# Shaping an antibody against a ribonuclease P protein

A tryptophan on a helix, with acidic residues close by, marks the site this antibody Fv addresses on the ribonuclease P protein component of Helicobacter enhydrae. Every complex described here is a computed model, and every binding outcome is a prediction drawn from those models.

Target sequence: MVTLKSKAEFDFVYKYGFRQHCKILSLYTIDIPHFKTENKVFTYKERKALSLFSAVREDYLIGLSVSKKNGNAPQRNKIKRRLRAFCRNHQKDLQSHILLFVARDGILDCTYSALEEEIWKMLNKRRKSV

Starting design: VH: QVQLQESGGGLVNLGGSMTLSCVASGFRFRFYQMSWVRQTPEKTLELVAAIERDGSKTYYPDTLKGRVTISRDNAKKTLYLQMSSLNFEDTALYYCARTHILPGALAYWGQGTTVTVSS VL: DIELTQSPPSLPVSLGDQVSISCRSSQSLQLSPDDYGLHWYLQKPGQSPKLVIYKASSRVSGVPDRFSGSGSGTDFTLKISRVAAEDLGLYFCSQSYRNPPTFGSGTKLEIK

Computed backbone of the complex, before any changes:
């Protein structure tokens, strides 16, 4: 698991990621091998972020956006631990993906199992068979 | 690590029945669609059956409908295949396979269990 | 059920060659724009199949960039530039567009 570190990396994912929402969470995803770069002009900062993303092998990138309005420090750390646990539990399936989790109101009131179900639904939504 | 261990293969008489099992470990079994895929002696791959994560829907190729049943026990992390009215074309190596977190692509496969149909 | 026709059935090669494997579907595999329910597997001798390409063109992590997938609708191609010894084996395409999933007939990549 590799972590998004810079504002430029977060901004890239916010701008170019596929955005999904549920009541407790927003999720931005980039499927790096499927990400189209043709006919796009990137800024210097965006090119740096993209070159880092292209180096992901057998790994995934995760960003966690948990603000003070989501809770006090222990509560925010609990949210982060749960999101990291989801990623570790599914890590082989997340390879070559960027996932940015943005906590929303109500995330503290759910069980880990409920959180896991909501994330799974968002990841599975685009891949349904006919 | 993801592990899928098939068992229950062996020699079976023409027209007979058998049940294959696949025990899963190293992942959240209840989240994943599962499949049985067989490889014939000619090395072709054929979907035998697929099952949704909660068992609510099952899928079979037209040629096998009525003779095979896929089921799962999420508490035991075990996948099953029941086959009946076995014929010579059922002789194959039977794999248990798990989808990626995205349905459809089979990212993880067991080592397989061999079924041999004889007269 | 959707039929997948693979060609050629056998591809004898020298190391370093560029090769292409074709997979043709009996119907369109398009799920959405630029999103196809077609995948490629490699089975090395004595091993279980492994996913190499998903959604027609997306490489699985750890797969070298000499592997590329392309195509749309009903016609798909797996290309390998500079074939290495580790690339030898049996290649299958598969569709997840419609249940039940189905597989192509296979292409054996082997040394001349």
């Amino acid at each position: 698991m590799v972590t998004l570190k810079s504002k430029a990396e977060f901004d890239f994912v916010y701008k170019y990621g596929f955005r999904q929402h549920c009541k407790i969470l927003s999720l931005y995803t980039i499927d790096i091998p499927h990400f189209k770069t043709e006919n796009k002009v990137f800024t210097y900062k965006e090119r740096k972020a993209l070159s880092l993303f292209s180096a992901v092998r057998e790994d995934y990138l995760i960003g966690l956006s948990v603000s003070k309005k989501n809770g006090n420090a222990p509560q925010r750390n609990k949210i982060k631990r749960r999101l990291r646990a989801f990623c570790r539990n599914h890590q082989k399936d997340l390879q070559s993906h960027i996932l940015l989790f943005v906590a929303r109101d109500g995330i503290l009131d759910c069980t880990y199992s409920a959180l896991e179900e909501e994330i799974w639904k968002m990841l599975n939504k685009r891949r349904k068979s006919v | 690590q993801v592990q899928l261990q098939e068992s229950g293969g062996g020699l079976v008489n023409l027209g007979g029945s058998m049940t294959l099992s696949c025990v899963a470990s190293g992942f959240r079994f209840r989240f994943y669609q599962m499949s049985w895929v067989r490889q014939t002696p000619e090395k072709t791959l054929e979907l035998v059956a697929a099952i949704e994560r909660d068992g609510s829907k099952t899928y079979y190729p037209d040629t096998l409908k009525g003779r095979v049943t896929i089921s799962r026990d999420n508490a035991k992390k075990t996948l099953y295949l029941q086959m009946s009215s076995l014929n010579f074309e059922d002789t194959a190596l039977y794999y248990c396979a798990r989808t990626h977190i995205l349905p459809g692509a089979l990212a993880y496969w067991g080592q397989g269990t061999t079924v041999t149909v004889s007269s | 059920d959707i039929e997948l026709t693979q060609s050629p059935p056998s591809l004898p090669v020298s190391l370093g060659d560029q090769v292409s494997i074709s997979c043709r579907s009996s119907q369109s595999l398009q799920l959405s724009p630029d999103d196809y329910g077609l995948h490629w597997y490699l089975q090395k001798p004595g091993q279980s199949p492994k996913l190499v390409i998903y959604k027609a063109s997306s490489r699985v992590s750890g797969v070298p960039d000499r592997f590329s997938g392309s195509g749309s609708g009903t016609d798909f191609t797996l290309k390998i530039s500079r074939v290495a010894a580790e690339d030898l084996g049996l290649y299958f395409c598969s569709q997840s567009y419609r249940n039940p999933p189905t597989f192509g007939s296979g292409t054996k990549l082997e040394i001349k």

Numbering runs sequentially along each chain and follows no antibody scheme. Antibody residues carry VH or VL, and residues without a chain label belong to the target.

At the start, VH Phe31 and VH Ile101 rest against that tryptophan, Trp120. VH Arg28, VH Arg30 and VH Arg53 form salt bridges with the Glu116 and Glu117 patch, while VH Arg98 pairs with Asp93. VL meets the target around Asp31, His34 and Lys36.

## The acidic helix and the His34 patch

The first design combines VH p.Arg53Ser with VL p.Ser58Lys, and it underperforms the start in silico by a wide margin. VH Arg53 pairs with Glu117 and lies against Trp120, while VL Ser58 hydrogen-bonds to His34. The variant cannot be placed reliably on the target. Losing the salt bridge is a plausible cause, but the long, charged lysine could also contribute.

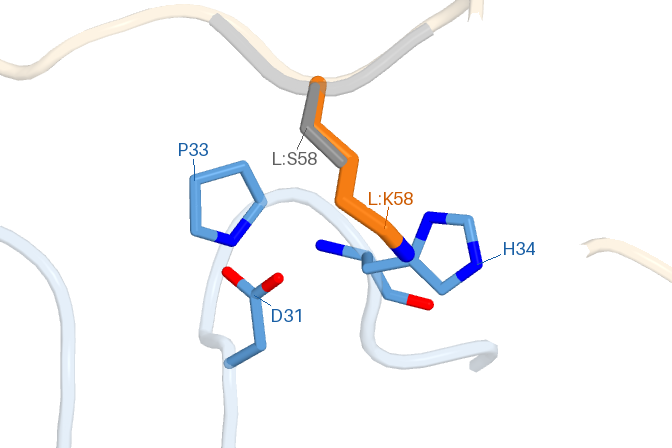
VL p.Ser58Lys is overlaid on the earlier pose, with the old side chain in gray, the new one in orange, and target Asp31, Pro33 and His34 in blue. Throughout, dashed lines are the polar contacts of just the one model drawn; only those that persist from model to model count as bonds in the text.

With VH p.Arg28Asn, the antibody is expected to be a much weaker binder. This CDR-H1 arginine lies along His90 and forms a salt bridge with Glu116. Asparagine is short and neutral, so it probably cannot fill either role, although no dependable model shows where it ends up.

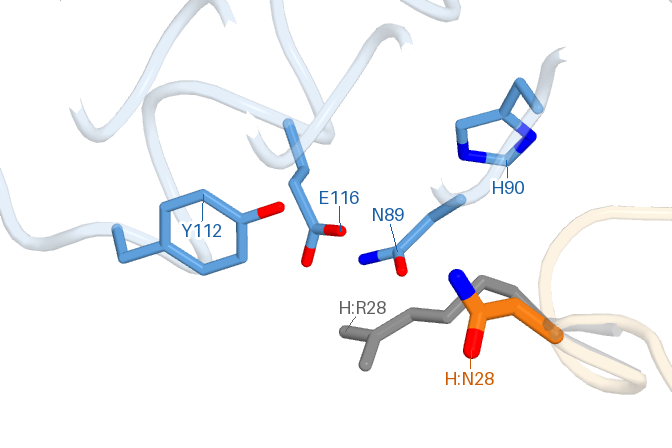
VH p.Arg28Asn is shown with target Asn89, His90, Tyr112 and Glu116.

In CDR-L1, VL p.Asp34Thr underperforms in silico. The aspartate makes a backbone hydrogen bond to His34 and sits against Lys36. The variant's binding mode is uncertain, but threonine may forfeit an attraction to the lysine or disturb the loop with its branched side chain. The starting antibody remains the best design so far.

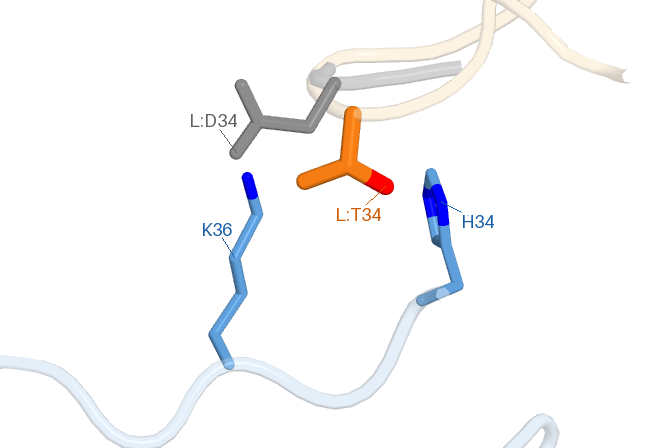
VL p.Asp34Thr is superimposed on the earlier pose beside target His34 and Lys36.

## The VH loops around Asp93 and Trp120

Pairing VH p.Tyr32His with VH p.His100Asn gives a design that outperforms the start in silico. VH Tyr32 touches and hydrogen-bonds to both His90 and Asp93, whereas the smaller histidine keeps the Asp93 bond and leans on Trp120. At VH position 100, asparagine stays against Asp93, but the hydrogen bond moves from the backbone of Asp93 to that of Lys92.

Elsewhere, VH Val2 reaches Lys92, VH Ile101 reaches Asn124, and VL Ser61 bonds to the Arg57 backbone. Smaller polar side chains may let the loops settle closer, though neither mutation can be credited alone. Both are carried forward.

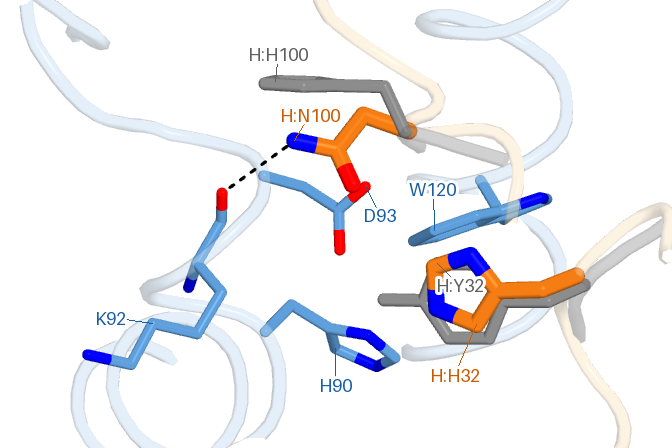
VH p.Tyr32His and VH p.His100Asn appear among target His90, Lys92, Asp93 and Trp120.

On this new background, VH p.Arg53Tyr is expected to make a far weaker binder. The CDR-H2 arginine pairs with Glu117, and with tyrosine no trustworthy complex emerges. Tyrosine offers bulk and a hydroxyl group but no positive charge, which suggests that charge is what this position needs.

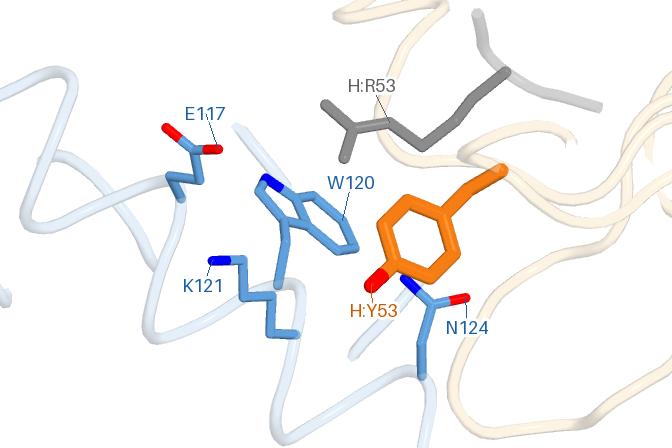
VH p.Arg53Tyr is drawn with target Glu117, Trp120, Lys121 and Asn124.

VH p.Asn100Asp sharply underperforms the best design so far in silico. The asparagine bonds to the Lys92 backbone and touches Asp93. Aspartate has nearly the same shape, but its charged side chain cannot donate a hydrogen bond and would sit beside another acid. Repulsion is a reasonable inference, though the variant's placement is unresolved.

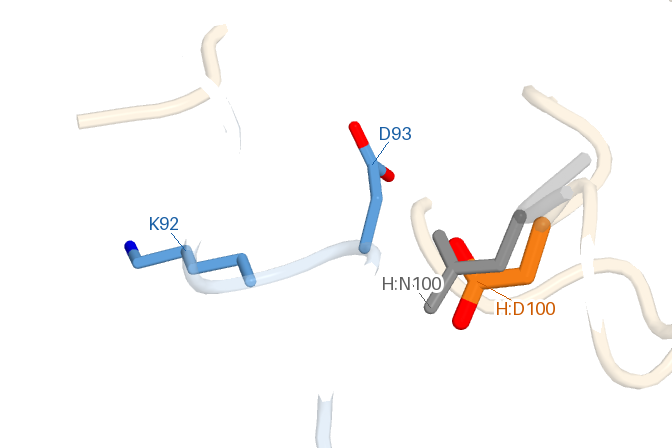
VH p.Asn100Asp is shown next to target Lys92 and Asp93.

A design carrying VH p.Arg28Lys is expected to be a much weaker binder. Here the arginine contacts Asn89 and His90 while pairing with Glu116, and the lysine version finds no convincing fit. Since both asparagine and lysine fare badly, positive charge alone seems insufficient. The reach and flat guanidinium group of arginine probably matter too.

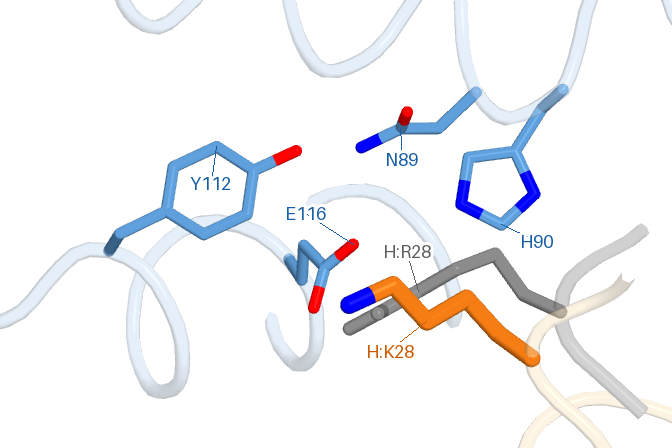
Target Asn89, His90, Tyr112 and Glu116 surround VH p.Arg28Lys.

In CDR-H3, VH p.Ile101Val outperforms the best design so far in silico. Valine retains the backbone hydrogen bond to Asp93 and the packing against Asp93, Trp120, Leu123 and Asn124. These unchanged contacts do not explain the gain, although a branched hydrophobic residue one carbon smaller may fit more easily. The mutation is kept.

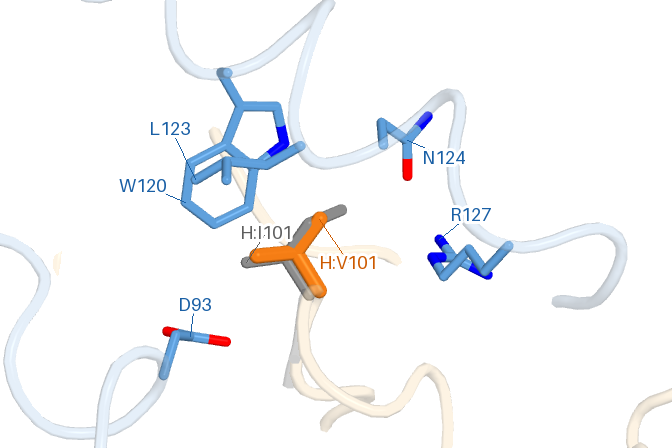
VH p.Ile101Val is shown with target Asp93, Trp120, Leu123, Asn124 and Arg127.

## The basic tail and the edges of the site

VH p.Gln33Met underperforms heavily in silico. Glutamine hydrogen-bonds to Arg127 in the target's C-terminal tail, while methionine only grazes it. VL Tyr97 gains a backbone-to-backbone bond with Val130, but VH Asn100 loses its hold on Lys92 and Asp93, and VH Val101 loses its backbone bond to Asp93. Removing the polar contact appears to unsettle CDR-H3 as well.

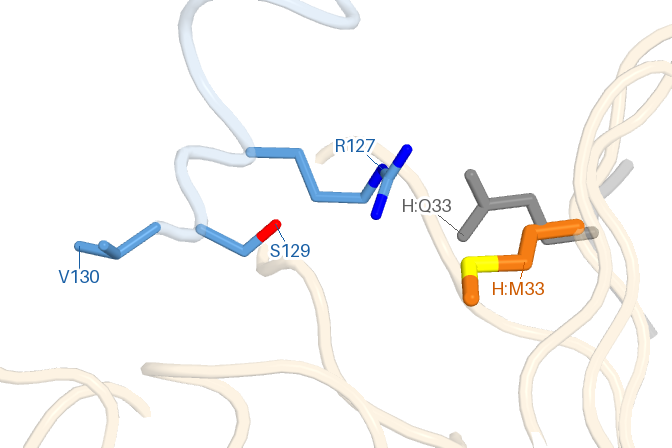
VH p.Gln33Met appears with target Arg127, Ser129 and Val130.

Together, VH p.Tyr108Ala and VL p.Asp35Ile are expected to yield a far weaker binder. The tyrosine rests on Lys92, and the aspartate makes only glancing contact with His34. Alanine removes an aromatic surface, and isoleucine puts a hydrophobic group in a polar loop. Without a reliable structure or separate tests, the cost cannot be assigned to either.

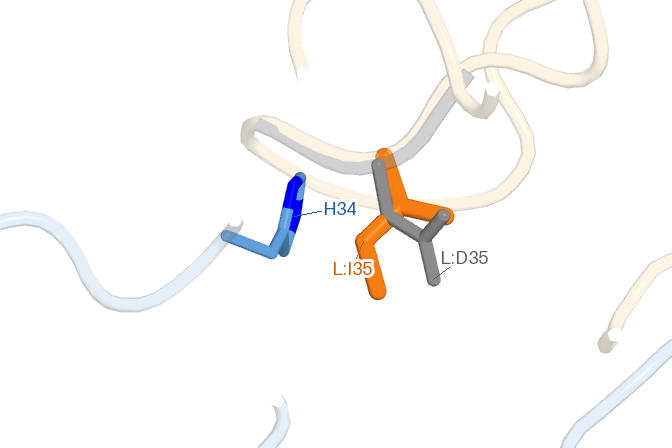
VL p.Asp35Ile is laid over the earlier pose near target His34.

The CDR-L2 mutation VL p.Ser58Ala outperforms the best design so far in silico. Serine touches Pro33 and hydrogen-bonds to His34, whereas alanine simply nestles against both. Further away, VH Leu102 gains contact with Leu123, VL Leu31 meets Arg127, and VL Asp35 forms a salt bridge with Arg126.

A surface hydrogen bond competes with water and can be worth little, so a methyl group may suit these rings better. The alanine is carried forward.

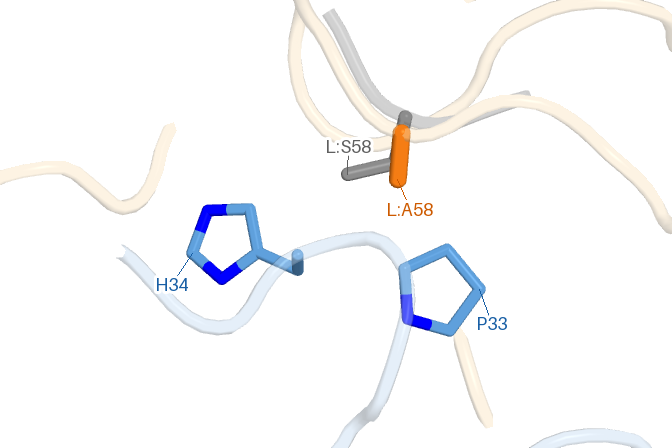
VL p.Ser58Ala is shown beside target Pro33 and His34.

## CDR-H3 and its neighbours

Combining VH p.Val101Gln with VH p.Gly104Ser produces a design that greatly underperforms in silico. The valine sits against Trp120, Leu123, Asn124 and Asp93, while the glycine just brushes Arg127. No credible pose results. A polar glutamine may be unwelcome against the tryptophan and leucine, or serine may restrict a loop shape that glycine allows.

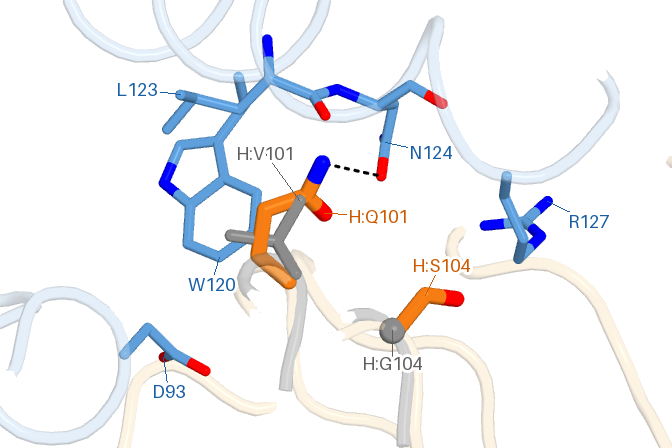
VH p.Val101Gln and VH p.Gly104Ser are drawn with target Asp93, Trp120, Leu123, Asn124 and Arg127.

With VH p.Leu102Pro and VL p.Ser61Asn, a weaker binder is expected. Leucine packs against His97 and Leu123, but proline only skims these and Lys125. The VL asparagine preserves serine's bond to the Arg57 backbone and exchanges a bond to Glu58 for one to Ser96.

The antibody also shifts. VH Phe31 loses contact with Glu117 and moves its backbone bond from Trp120 to Asn124, and VH Val2 leaves Lys92. New contacts from VH Val101 to His97 and from VH Pro103 to Asn124 apparently do not compensate. Either mutation could be responsible.

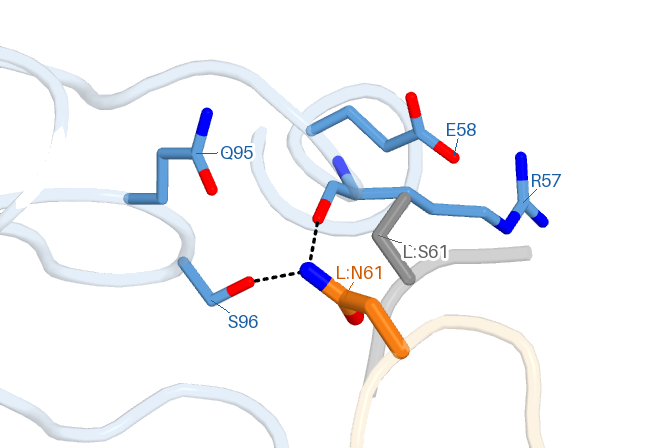
VL p.Ser61Asn appears among target Arg57, Glu58, Gln95 and Ser96.

VH p.Gln33Met, now tested with VL Ala58 present, underperforms in silico, though less severely than before. The hydrogen bond to Arg127 again dwindles to a faint touch. VL Leu31 also loses Arg127, while VL Asp35 gains contact with His34. Both tests suggest that a polar partner suits Arg127 better than methionine does.

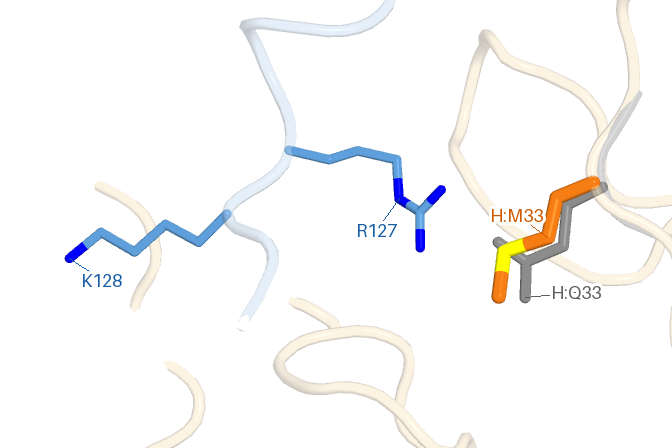
VH p.Gln33Met is shown with target Arg127 and Lys128.

Introducing VH p.Thr99Glu is expected to give a stronger binder. Threonine scarcely reaches Asp93 or Arg127, but the longer, negatively charged glutamate forms salt bridges with Arg127 and Lys128. Arg127 also gains a backbone hydrogen bond with VH Asn100 and packing from VH Val101.

The bond from VH Gln33 to Arg127 and the bridge from VL Asp35 to Arg126 disappear. Matching the charge of the basic tail seems to outweigh these losses, and this becomes the best design so far.

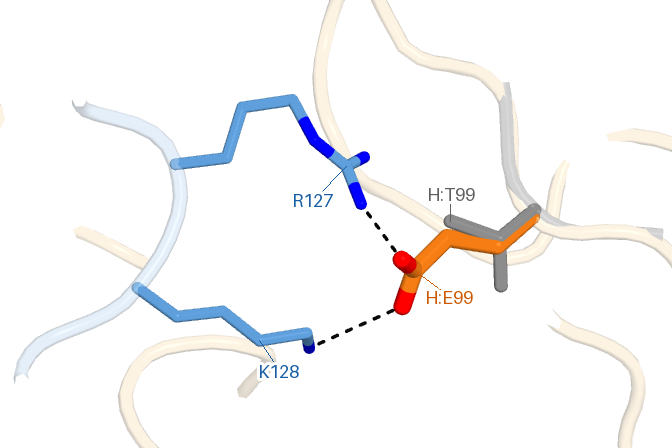
VH p.Thr99Glu is drawn beside target Arg127 and Lys128.

Applied to that design, VH p.Arg53Tyr underperforms by a large margin in silico. The Glu117 salt bridge gives way to marginal contact with Glu117, Lys121 and Asn124. VL Arg98 picks up Val130, but VH Val2 leaves Lys92, and VH Asn100 loses its bonds to Lys92 and Arg127. Every tested design that replaces VH Arg53 fares badly, consistent with its salt bridge helping to anchor VH.

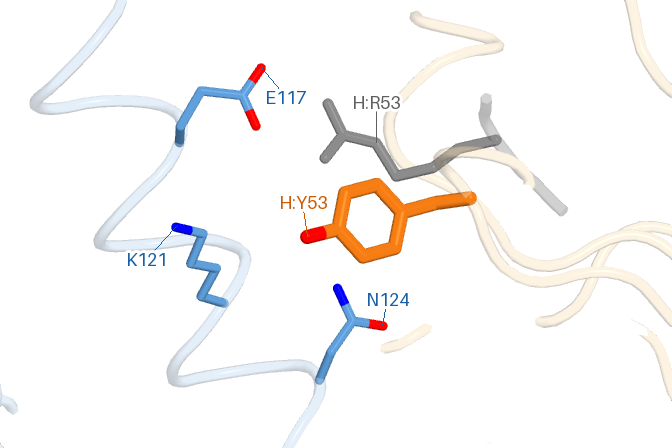
VH p.Arg53Tyr appears with target Glu117, Lys121 and Asn124.

## The whole interface

The best design overall carries VH p.Tyr32His, VH p.Thr99Glu, VH p.His100Asn, VH p.Ile101Val and VL p.Ser58Ala. It is expected to be a much stronger binder than the start, and its interface is modelled with confidence.

Final design: VH: QVQLQESGGGLVNLGGSMTLSCVASGFRFRFHQMSWVRQTPEKTLELVAAIERDGSKTYYPDTLKGRVTISRDNAKKTLYLQMSSLNFEDTALYYCARENVLPGALAYWGQGTTVTVSS VL: DIELTQSPPSLPVSLGDQVSISCRSSQSLQLSPDDYGLHWYLQKPGQSPKLVIYKASARVSGVPDRFSGSGSGTDFTLKISRVAAEDLGLYFCSQSYRNPPTFGSGTKLEIK

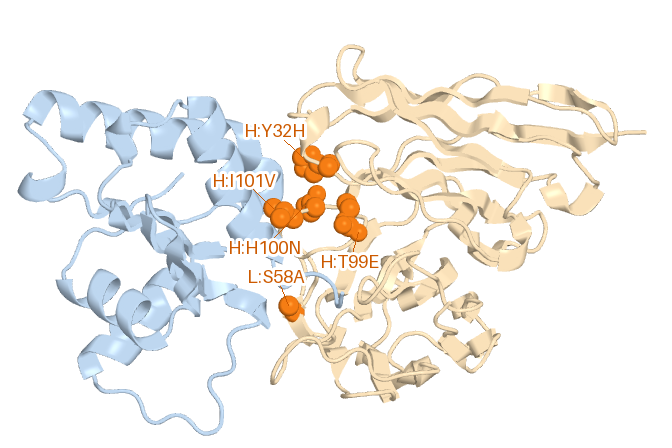
The final complex shows the target in pale blue and the antibody in pale orange, with side chains that differ from the start as orange spheres.

The predictions favor a binder that matches charge region by region. Arginines at VH positions 28, 30 and 53 face Glu116 and Glu117, VH Arg98 faces Asp93, and VH Glu99 faces Arg127 and Lys128. Between these charged patches, Trp120 and Leu123 are covered by aromatic VH Phe31, compact VH Val101 and hydrophobic VH Leu102. Around Asp93, the models prefer the polar combination of VH His32 and VH Asn100.

On the VL side, they favor a small alanine at position 58 against Pro33 and His34, and aspartate at position 34 near Lys36. VL Tyr54 and VL Lys55 hold Asp31 and CDR-L3 follows the tail, although no mutation tests those positions.

The predictions argue against replacing VH Arg53, exchanging VH Arg28 even for lysine, placing an acid at VH position 100, or putting methionine at VH position 33. More tentatively, since the evidence comes from paired mutations, they disfavor giving up the hydrophobic packing at VH positions 101, 102 and 108.